Mutating an antibody Fv against a heavy-metal-associated domain

The target is a heavy-metal-associated domain-containing protein from Actinomycetes.

Target sequence: MTTTSVTVQGMTCGHCVASVTEELSEIAGVRAVDVVLETGAVTITSDAPLDPADVESAVTEAGYALA

Starting Fv (H: marks heavy-chain and L: light-chain residues, numbered sequentially along each chain; target residues have no prefix): VH: QVQLVQSGAEVKKPGSSVKVSCKASGGTFNKNLYSWVRQAPGQGLEWMGWILPIFGEANYAQKFQGRVIITADESSNTAYMELNSLKSEDTAVYYCAKGMDHEKNPNVIPLKPPYDIWGQGTMVTVSS VL: DIVLTQTPLSLPVSLGDQASISCRSSQSLLSSNGQSRLHWYLQKPGQSPKLLIYKASNRASGVPDRFSGSGSGTDFTLKISRVEAEDLGVYFCSQINHGAIATFGAGTKLELK

Backbone model:
Amino acid sequence: MTTTSVTVQGMTCGHCVASVTEELSEIAGVRAVDVVLETGAVTITSDAPLDPADVESAVTEAGYALA
Amino acid sequence: QVQLVQSGAEVKKPGSSVKVSCKASGGTFNKNLYSWVRQAPGQGLEWMGWILPIFGEANYAQKFQGRVIITADESSNTAYMELNSLKSEDTAVYYCAKGMDHEKNPNVIPLKPPYDIWGQGTMVTVSS
Amino acid sequence: DIVLTQTPLSLPVSLGDQASISCRSSQSLLSSNGQSRLHWYLQKPGQSPKLLIYKASNRASGVPDRFSGSGSGTDFTLKISRVEAEDLGVYFCSQINHGAIATFGAGTKLELK
């Protein structure tokens, strides 16, 4: 199990958190996604290290941006 | 397995309103997306909007913005669709449908799911 | 809005035939993870729609393996390897984009010759 930490800008509500969580969970091997709405901090637990491009693409698909 | 049971058929006058209910049994009501789709006689499917009860958030098709109100009552596990200012063109079968659960992670709430469970439909006839 | 164009609108078949139905999207449905959020439903006469295929190629629970979906981006196909009487009805493709609009194709009626 590997942990990836990123900060996501622009999340202001529960729907925003759900959108980011949904898209990150679609990445192969992702097991859990934990979001702290107040800070934008996102912790991703996965089977193997994630490609940073895949993480960025998922956050963009959700409608947000990495810090 | 979730089941969706809708209220009975209605006959309405132009200018009136209709409120169709969709009672869910089984599953976790507040975490499911519920969508409303209508079908005029002999026609295709037309999306009207959805609600995600846990967030209290509804989204509407632009065509229906201002005329449709979609709500949910968690205490009765029931979603509602109210369509105001009815016209003869609103004659249709109105379906509620549930979004499919996330395949891999039950804690993920899908916002763009396909609709895997459909109610039986409610015929609404608008005639003078 | 994304427009889904189905062809043909009517598909006469004999039982046991292979059937193929096309859905073309006005915009790419490809998401960042390489999946396309294109879904297929069957509506039998007098019934509610039933989900057959989701995300282009995944069969929904209880759907026979004679149904298969393929395609990506803008061009999608539903195939039935051997048509049975229970497969007759109207097939709809559908998509749901981020937070906004679900749209449906106009439907393809699979009917006996």

All structures and mutation effects described here come from computational prediction, not from measurement.

Step 1. H:F55Q, H:L111Q and L:R37Y go into the starting sequence, the first working design. H:F55 rests against G14 and A18, L:R37 forms a salt bridge with E23, and H:L111 covers H15, A18 and S19 while its backbone hydrogen-bonds to E22. The mutations make predicted binding weaker and are dropped. The variant cannot be placed reliably on the target, so any explanation is tentative, but it gives up both nonpolar cover and a charge pair.

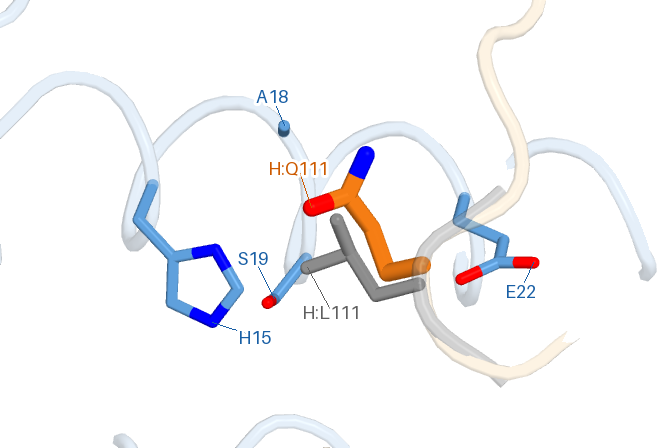
H:L111Q beside H15, A18, S19 and E22, with the old side chain in gray, the new one in orange and target residues in blue. Throughout, dashed lines are the polar contacts of just the one model drawn; only those that persist from model to model count as bonds in the text.

Step 2. H:P113Q replaces a CDR-H3 proline that has no lasting contact with the target. With this mutation, predicted association is strongly favored over the working design, and it is kept. H:Q113 hydrogen-bonds to E22, H:H102 picks up S25, and H:L111 loses H15. The amide probably helps by offering the carboxylate a donor, which proline lacks; freeing the loop backbone may also contribute.

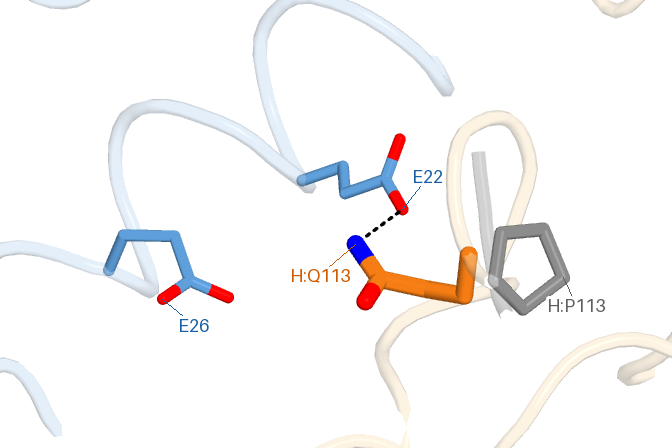
H:P113Q with target residues E22 and E26.

Step 3. H:N105R, H:L111K and H:Q113N all fall in CDR-H3. H:N105 hydrogen-bonds to the R31 backbone, H:L111 touches A18 and S19 and bonds to E22 through its backbone, and H:Q113 also bonds to E22. The variant loses much of its predicted affinity and is discarded. No dependable pose emerges. A shorter amide may miss E22, arginine may repel R31, and lysine may be a poor match for A18, but these possibilities cannot be separated.

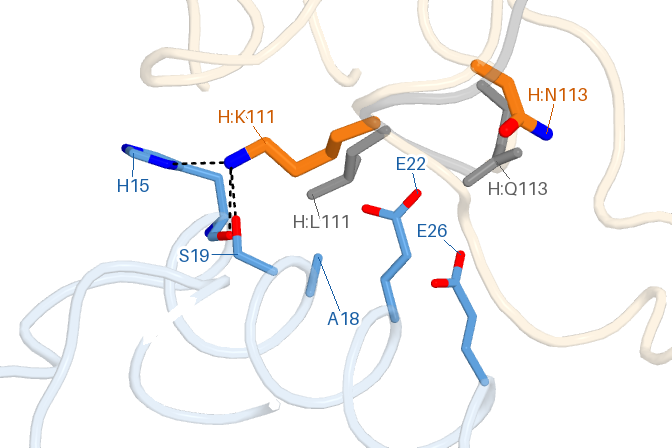
H:L111K and H:Q113N with H15, A18, S19, E22 and E26.

Step 4. H:N105H is paired with L:S32Y. H:N105 bonds to the R31 backbone, and L:S32, in CDR-L1, uses its own backbone to bond to E61. The variant is predicted to be a better binder than the working design, and both mutations carry forward. H:H105 lies against S25 and R31 and bonds to the S25 backbone, while H:H102 shifts from S25 to E22. L:Y32 spreads over I27, S57, A58 and E61 and bonds to the E23 backbone. Both rings plausibly help by covering more surface.

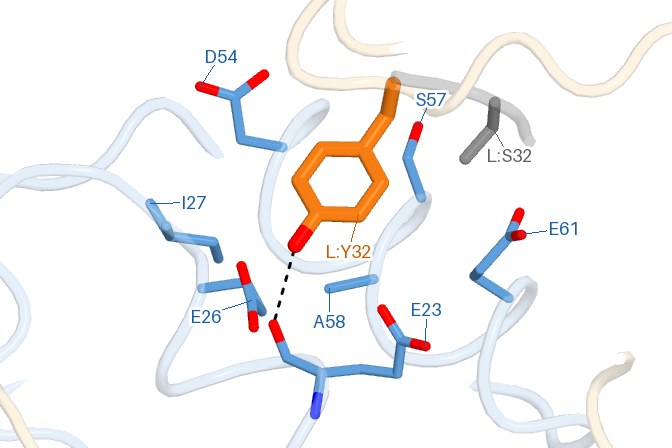
L:S32Y among E23, E26, I27, D54, S57, A58 and E61.

Step 5. The mutations are H:E57K, L:Y32F and L:N33K. H:E57, in CDR-H2, touches G14 and H15, bonding to both backbones and to the histidine side chain. L:Y32 has the contacts just described, and L:N33 grazes E26. Together they make predicted binding much weaker and are set aside. H:K57 loses hold of the target, L:F32 keeps the ring contacts but not the E23 bond, and L:K33 still only grazes E26. H:H102 also releases E22. Losing the glutamate is a likely cost, since lysine cannot accept hydrogen bonds from backbone amides.

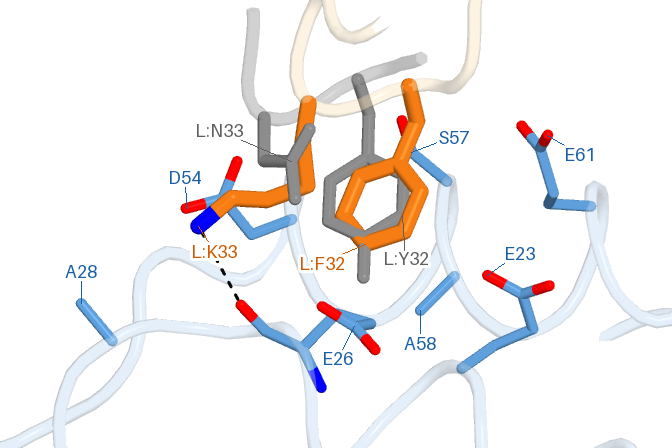
L:Y32F and L:N33K with E23, E26, A28, D54, S57, A58 and E61.

Step 6. H:N107D, H:L111M and H:K112R enter together. H:N107 makes no stable contact, H:L111 touches A18 and S19, and H:K112 pairs with E23 and bonds to the E61 backbone. Both H:L111 and H:K112 bond to E22 through their backbones. Predicted association is favored over the working design, so all three stay. H:M111 covers H15 and A18, and H:R112 adds a salt bridge to E61. H:D107 remains free, and L:Y32 loses E23 and I27. Methionine's reach and arginine's broad charged group may each help, though neither is tested alone.

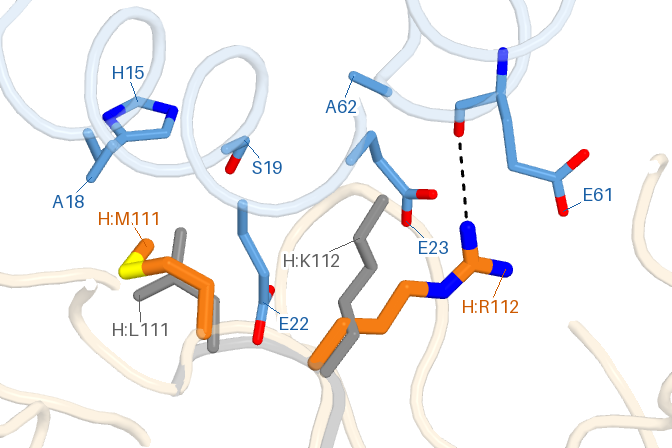
H:K112R and H:L111M with H15, A18, S19, E22, E23, E61 and A62.

Step 7. H:F55K and L:Y32R replace two aromatic residues, the first touching G14 and the second S57, A58 and E61. The variant loses predicted affinity, and the working design stands. H:K55 still meets G14, while L:R32 keeps the tyrosine's partners and adds salt bridges to E23 and E26. The contacts do not explain the decline. Flat rings may suit these surfaces better than flexible, charged side chains that are costly to strip of water.

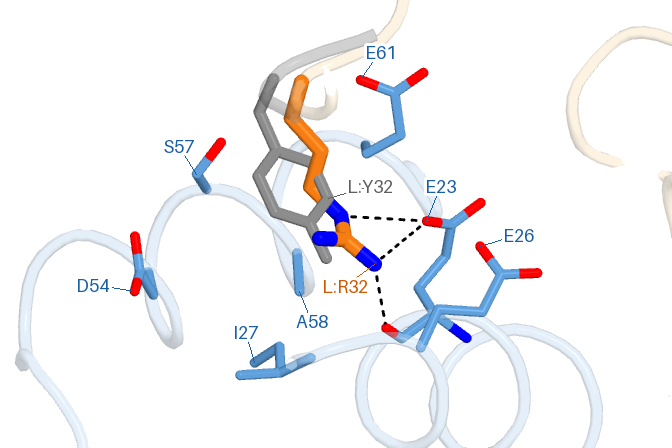
L:Y32R with E23, E26, I27, D54, S57, A58 and E61.

Step 8. H:M111K comes with L:K55R in CDR-L2. H:M111 covers H15 and A18, and L:K55 only brushes E26 in the current model. The variant is predicted to be a far worse binder than the working design and is not kept. H:K111 hydrogen-bonds to H15 and S19, H:E57 loses its bond to the H15 side chain, and L:R55 finds no consistent partner. The new bonds may not repay the cost of burying a charge on this uncharged stretch of helix.

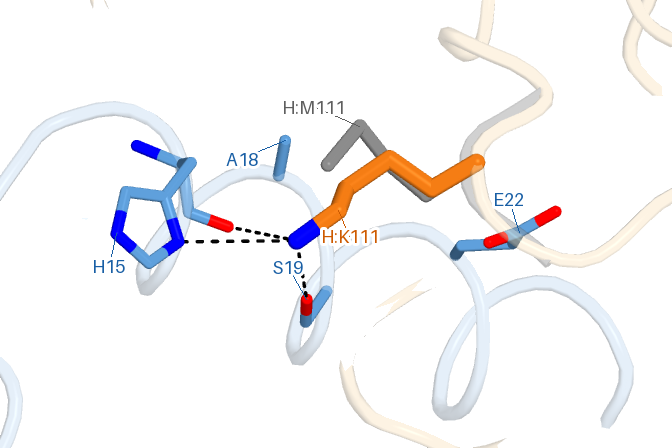
H:M111K against H15, A18, S19 and E22.

Step 9. H:H102N, H:H105P and H:M111L alter CDR-H3. H:H102 bonds to E22 and touches E26, H:H105 touches R31 and bonds to the S25 backbone, and H:M111 covers H15 and A18. The mutations make predicted binding much weaker and are dropped. H:N102 disengages, H:P105 touches S25, R31 and A32 without a hydrogen bond, and H:L111 trades H15 for S19. A new salt bridge from H:K104 to E26 apparently cannot offset these losses.

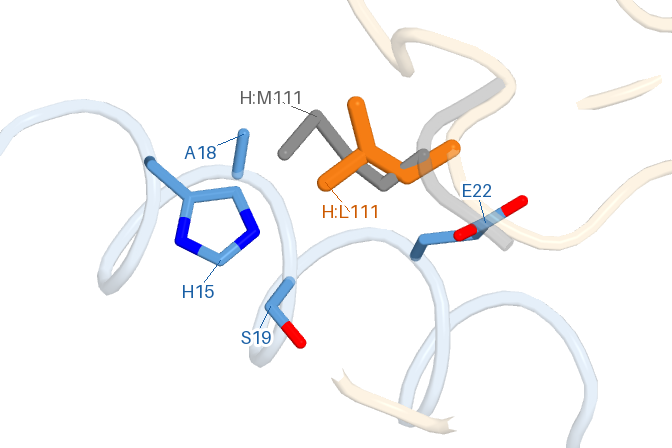
H:M111L beside H15, A18, S19 and E22.

Step 10. H:P110K is combined with L:R37Q. H:P110 sits at the edge of E22, and L:R37 forms salt bridges with both E23 and E61. For this variant, predicted association is strongly disfavored relative to the working design, which is retained. H:K110 gets no better grip on E22, L:Q37 leaves the target, and H:R112 loses the E61 backbone. Removing the positive charge between the glutamates is a likely cause, although the proline may also support the loop's shape.

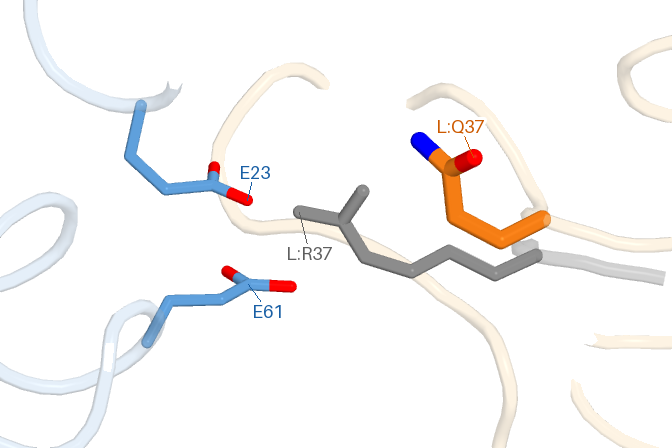
L:R37Q with target residues E23 and E61.

Step 11. The mutations are H:P110H, L:L30W and L:R37N. H:P110 and L:L30 lightly touch E22 and E61, respectively, and L:R37 bridges E23 and E61. The variant loses a great deal of predicted affinity and is discarded. H:H110 stays peripheral, L:W30 finds no partner, and L:N37 merely skims E61. H:H102 also loses E22. The larger rings add no useful contact, and a neutral amide again seems unable to stand in for arginine.

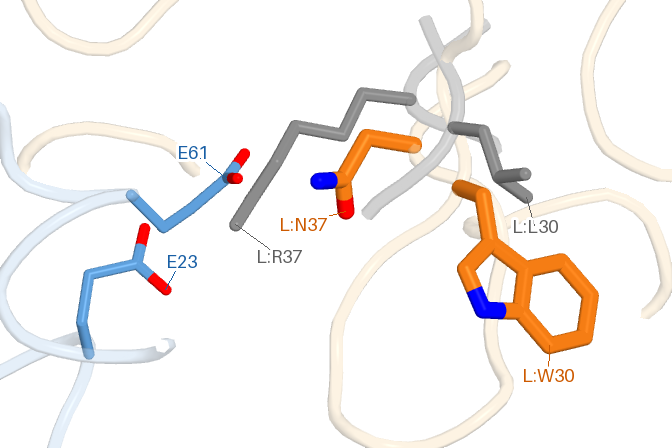
L:R37N and L:L30W with E23 and E61.

Step 12. H:R112L accompanies L:Y32Q. H:R112 pairs with E23 and E61 and bonds to the E61 backbone, while L:Y32 lies across S57, A58 and E61. The variant is predicted to be a much worse binder than the working design and is left behind. H:L112 keeps the backbone bond to E22 but puts a hydrocarbon against E22 and E23, and L:Q32 no longer covers A58. Lost charge pairing and reduced cover could both contribute.

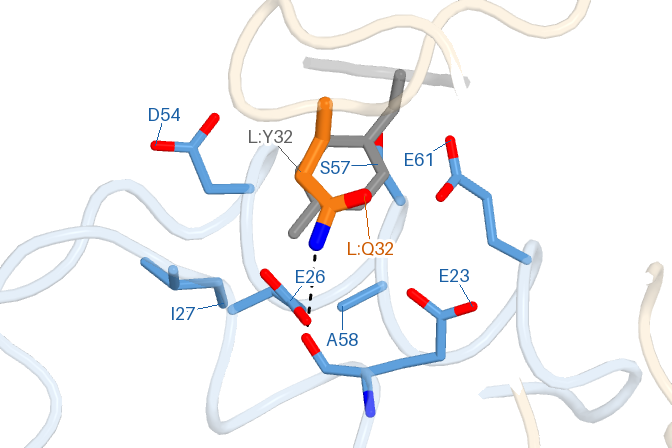
L:Y32Q among E23, E26, I27, D54, S57, A58 and E61.

Step 13. H:R112I and L:R37D replace the two arginines that pair with E23 and E61. They make predicted binding far weaker, and neither is kept. The model gives no trustworthy arrangement of the complex. The likely reason is electrostatic: the glutamates lose their positive partners, and an aspartate at L:37 would repel them.

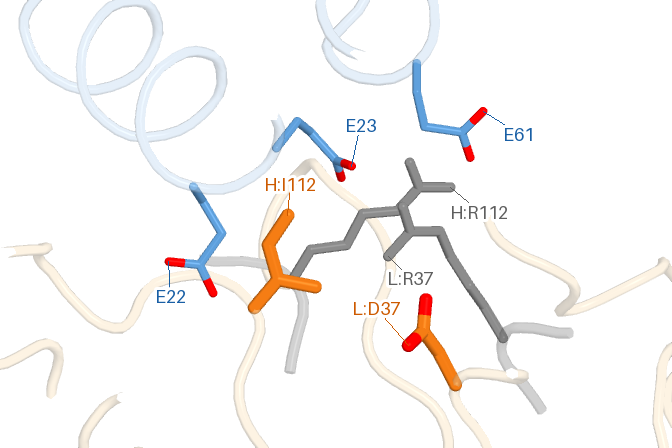
H:R112I and L:R37D with E22, E23 and E61.

Step 14. H:A58S in CDR-H2 and L:G99E in CDR-L3 change residues with no persistent target contact. Predicted association is favored over the working design, and both are adopted. Neither new side chain engages the target. Elsewhere, L:S31 gains a hydrogen bond to E61 and H:Q113 settles against E22, while H:R112 loses its E61 salt bridge. The contacts offer no direct explanation, though small shifts in the loops are possible.

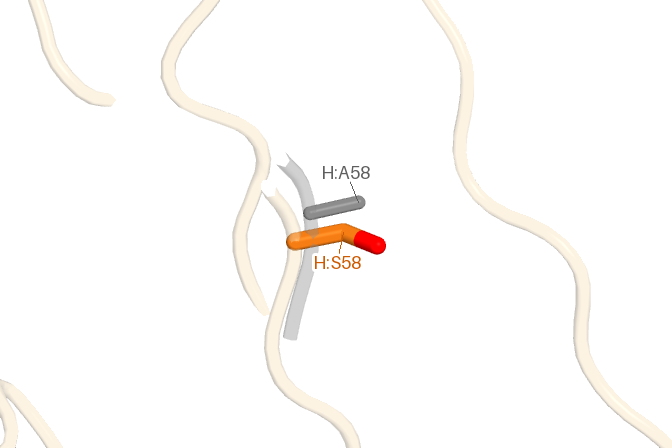
H:A58S, with no target residue near enough to be drawn.

Step 15. H:M111L and L:R37K are conservative substitutions. H:M111 covers H15 and A18, and L:R37 pairs with E23 and E61. The variant loses predicted affinity and is not carried forward. L:K37 preserves both salt bridges, but H:L111 again exchanges H15 for S19, and H:R112 moves from the E61 backbone toward S19. Shape seems to matter beyond charge and hydrophobicity, though either mutation could be responsible.

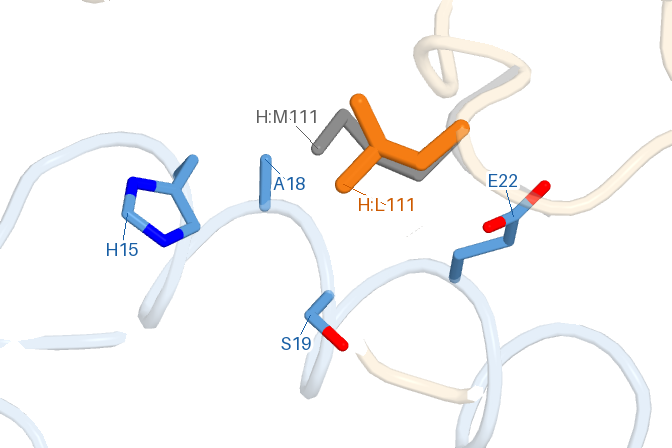
H:M111L with H15, A18, S19 and E22.

Step 16. H:V108L, H:I109A and H:P110D change consecutive CDR-H3 residues. H:V108 rests against E22, H:I109 skirts A18 and E22, and H:P110 grazes E22. The variant is predicted to be a far worse binder than the working design and is dropped. H:L108 moves to T21, H:A109 stays marginal, and H:D110 brings a negative charge close to E22. H:H102 lets go of E22, and H:Q113 lies less closely against it. Repulsion and a reshaped loop are both plausible causes.

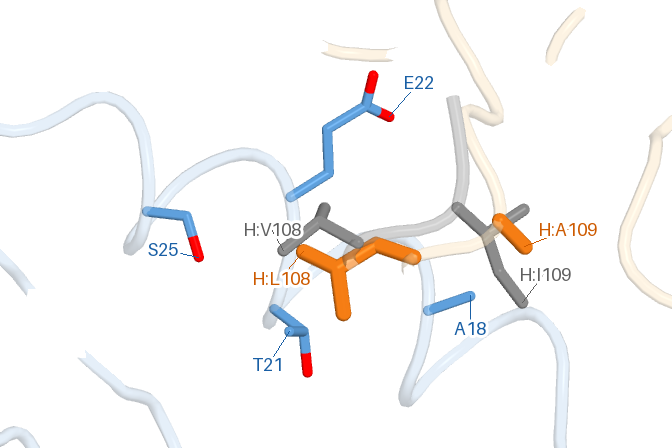
H:V108L and H:I109A with A18, T21, E22 and S25.

The best design is the one from step 14, carrying H:A58S, H:N105H, H:N107D, H:L111M, H:K112R, H:P113Q, L:S32Y and L:G99E. It is predicted to bind far better than the starting Fv, with a confidently modelled interface.

Final sequence: VH: QVQLVQSGAEVKKPGSSVKVSCKASGGTFNKNLYSWVRQAPGQGLEWMGWILPIFGESNYAQKFQGRVIITADESSNTAYMELNSLKSEDTAVYYCAKGMDHEKHPDVIPMRQPYDIWGQGTMVTVSS VL: DIVLTQTPLSLPVSLGDQASISCRSSQSLLSYNGQSRLHWYLQKPGQSPKLLIYKASNRASGVPDRFSGSGSGTDFTLKISRVEAEDLGVYFCSQINHEAIATFGAGTKLELK

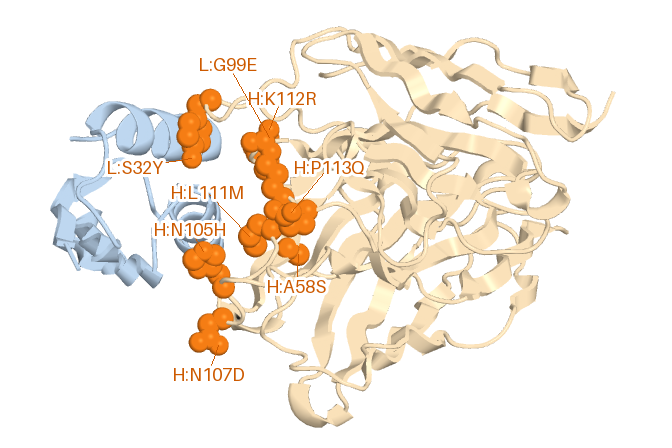
The whole final complex, with the target in pale blue, the binder in pale orange and side chains that differ from the start as orange spheres.

Against this target, the predictions favor hydrogen-bond donors and positive charges placed precisely along an acidic helical face. E22 is central, met by H:Q113, H:H102, H:V108 and the backbones of H:M111 and H:R112. Glutamine at H:113 is the only gain traced to a single mutation; the other preferences are inferred from combinations. Arginines at H:112 and L:37 suit the E23 and E61 patch, and L:K55 pairs with E26.

Around that center, the predictions favor rings and nonpolar cover: tyrosine at L:32 over S57, A58 and E61, histidine at H:105 against S25 and R31, methionine at H:111 over H15 and A18, and phenylalanine at H:55 on G14. The acceptor H:E57 suits the G14 and H15 backbone.

The predictions argue against removing either arginine, putting an acid beside E22, or placing a polar or charged side chain at H:111. Positive charge is no general remedy despite the target's acidity: variants with lysine at H:55, H:57, H:110 or H:111, or arginine at L:32, all fare worse, even when they form new hydrogen bonds or salt bridges.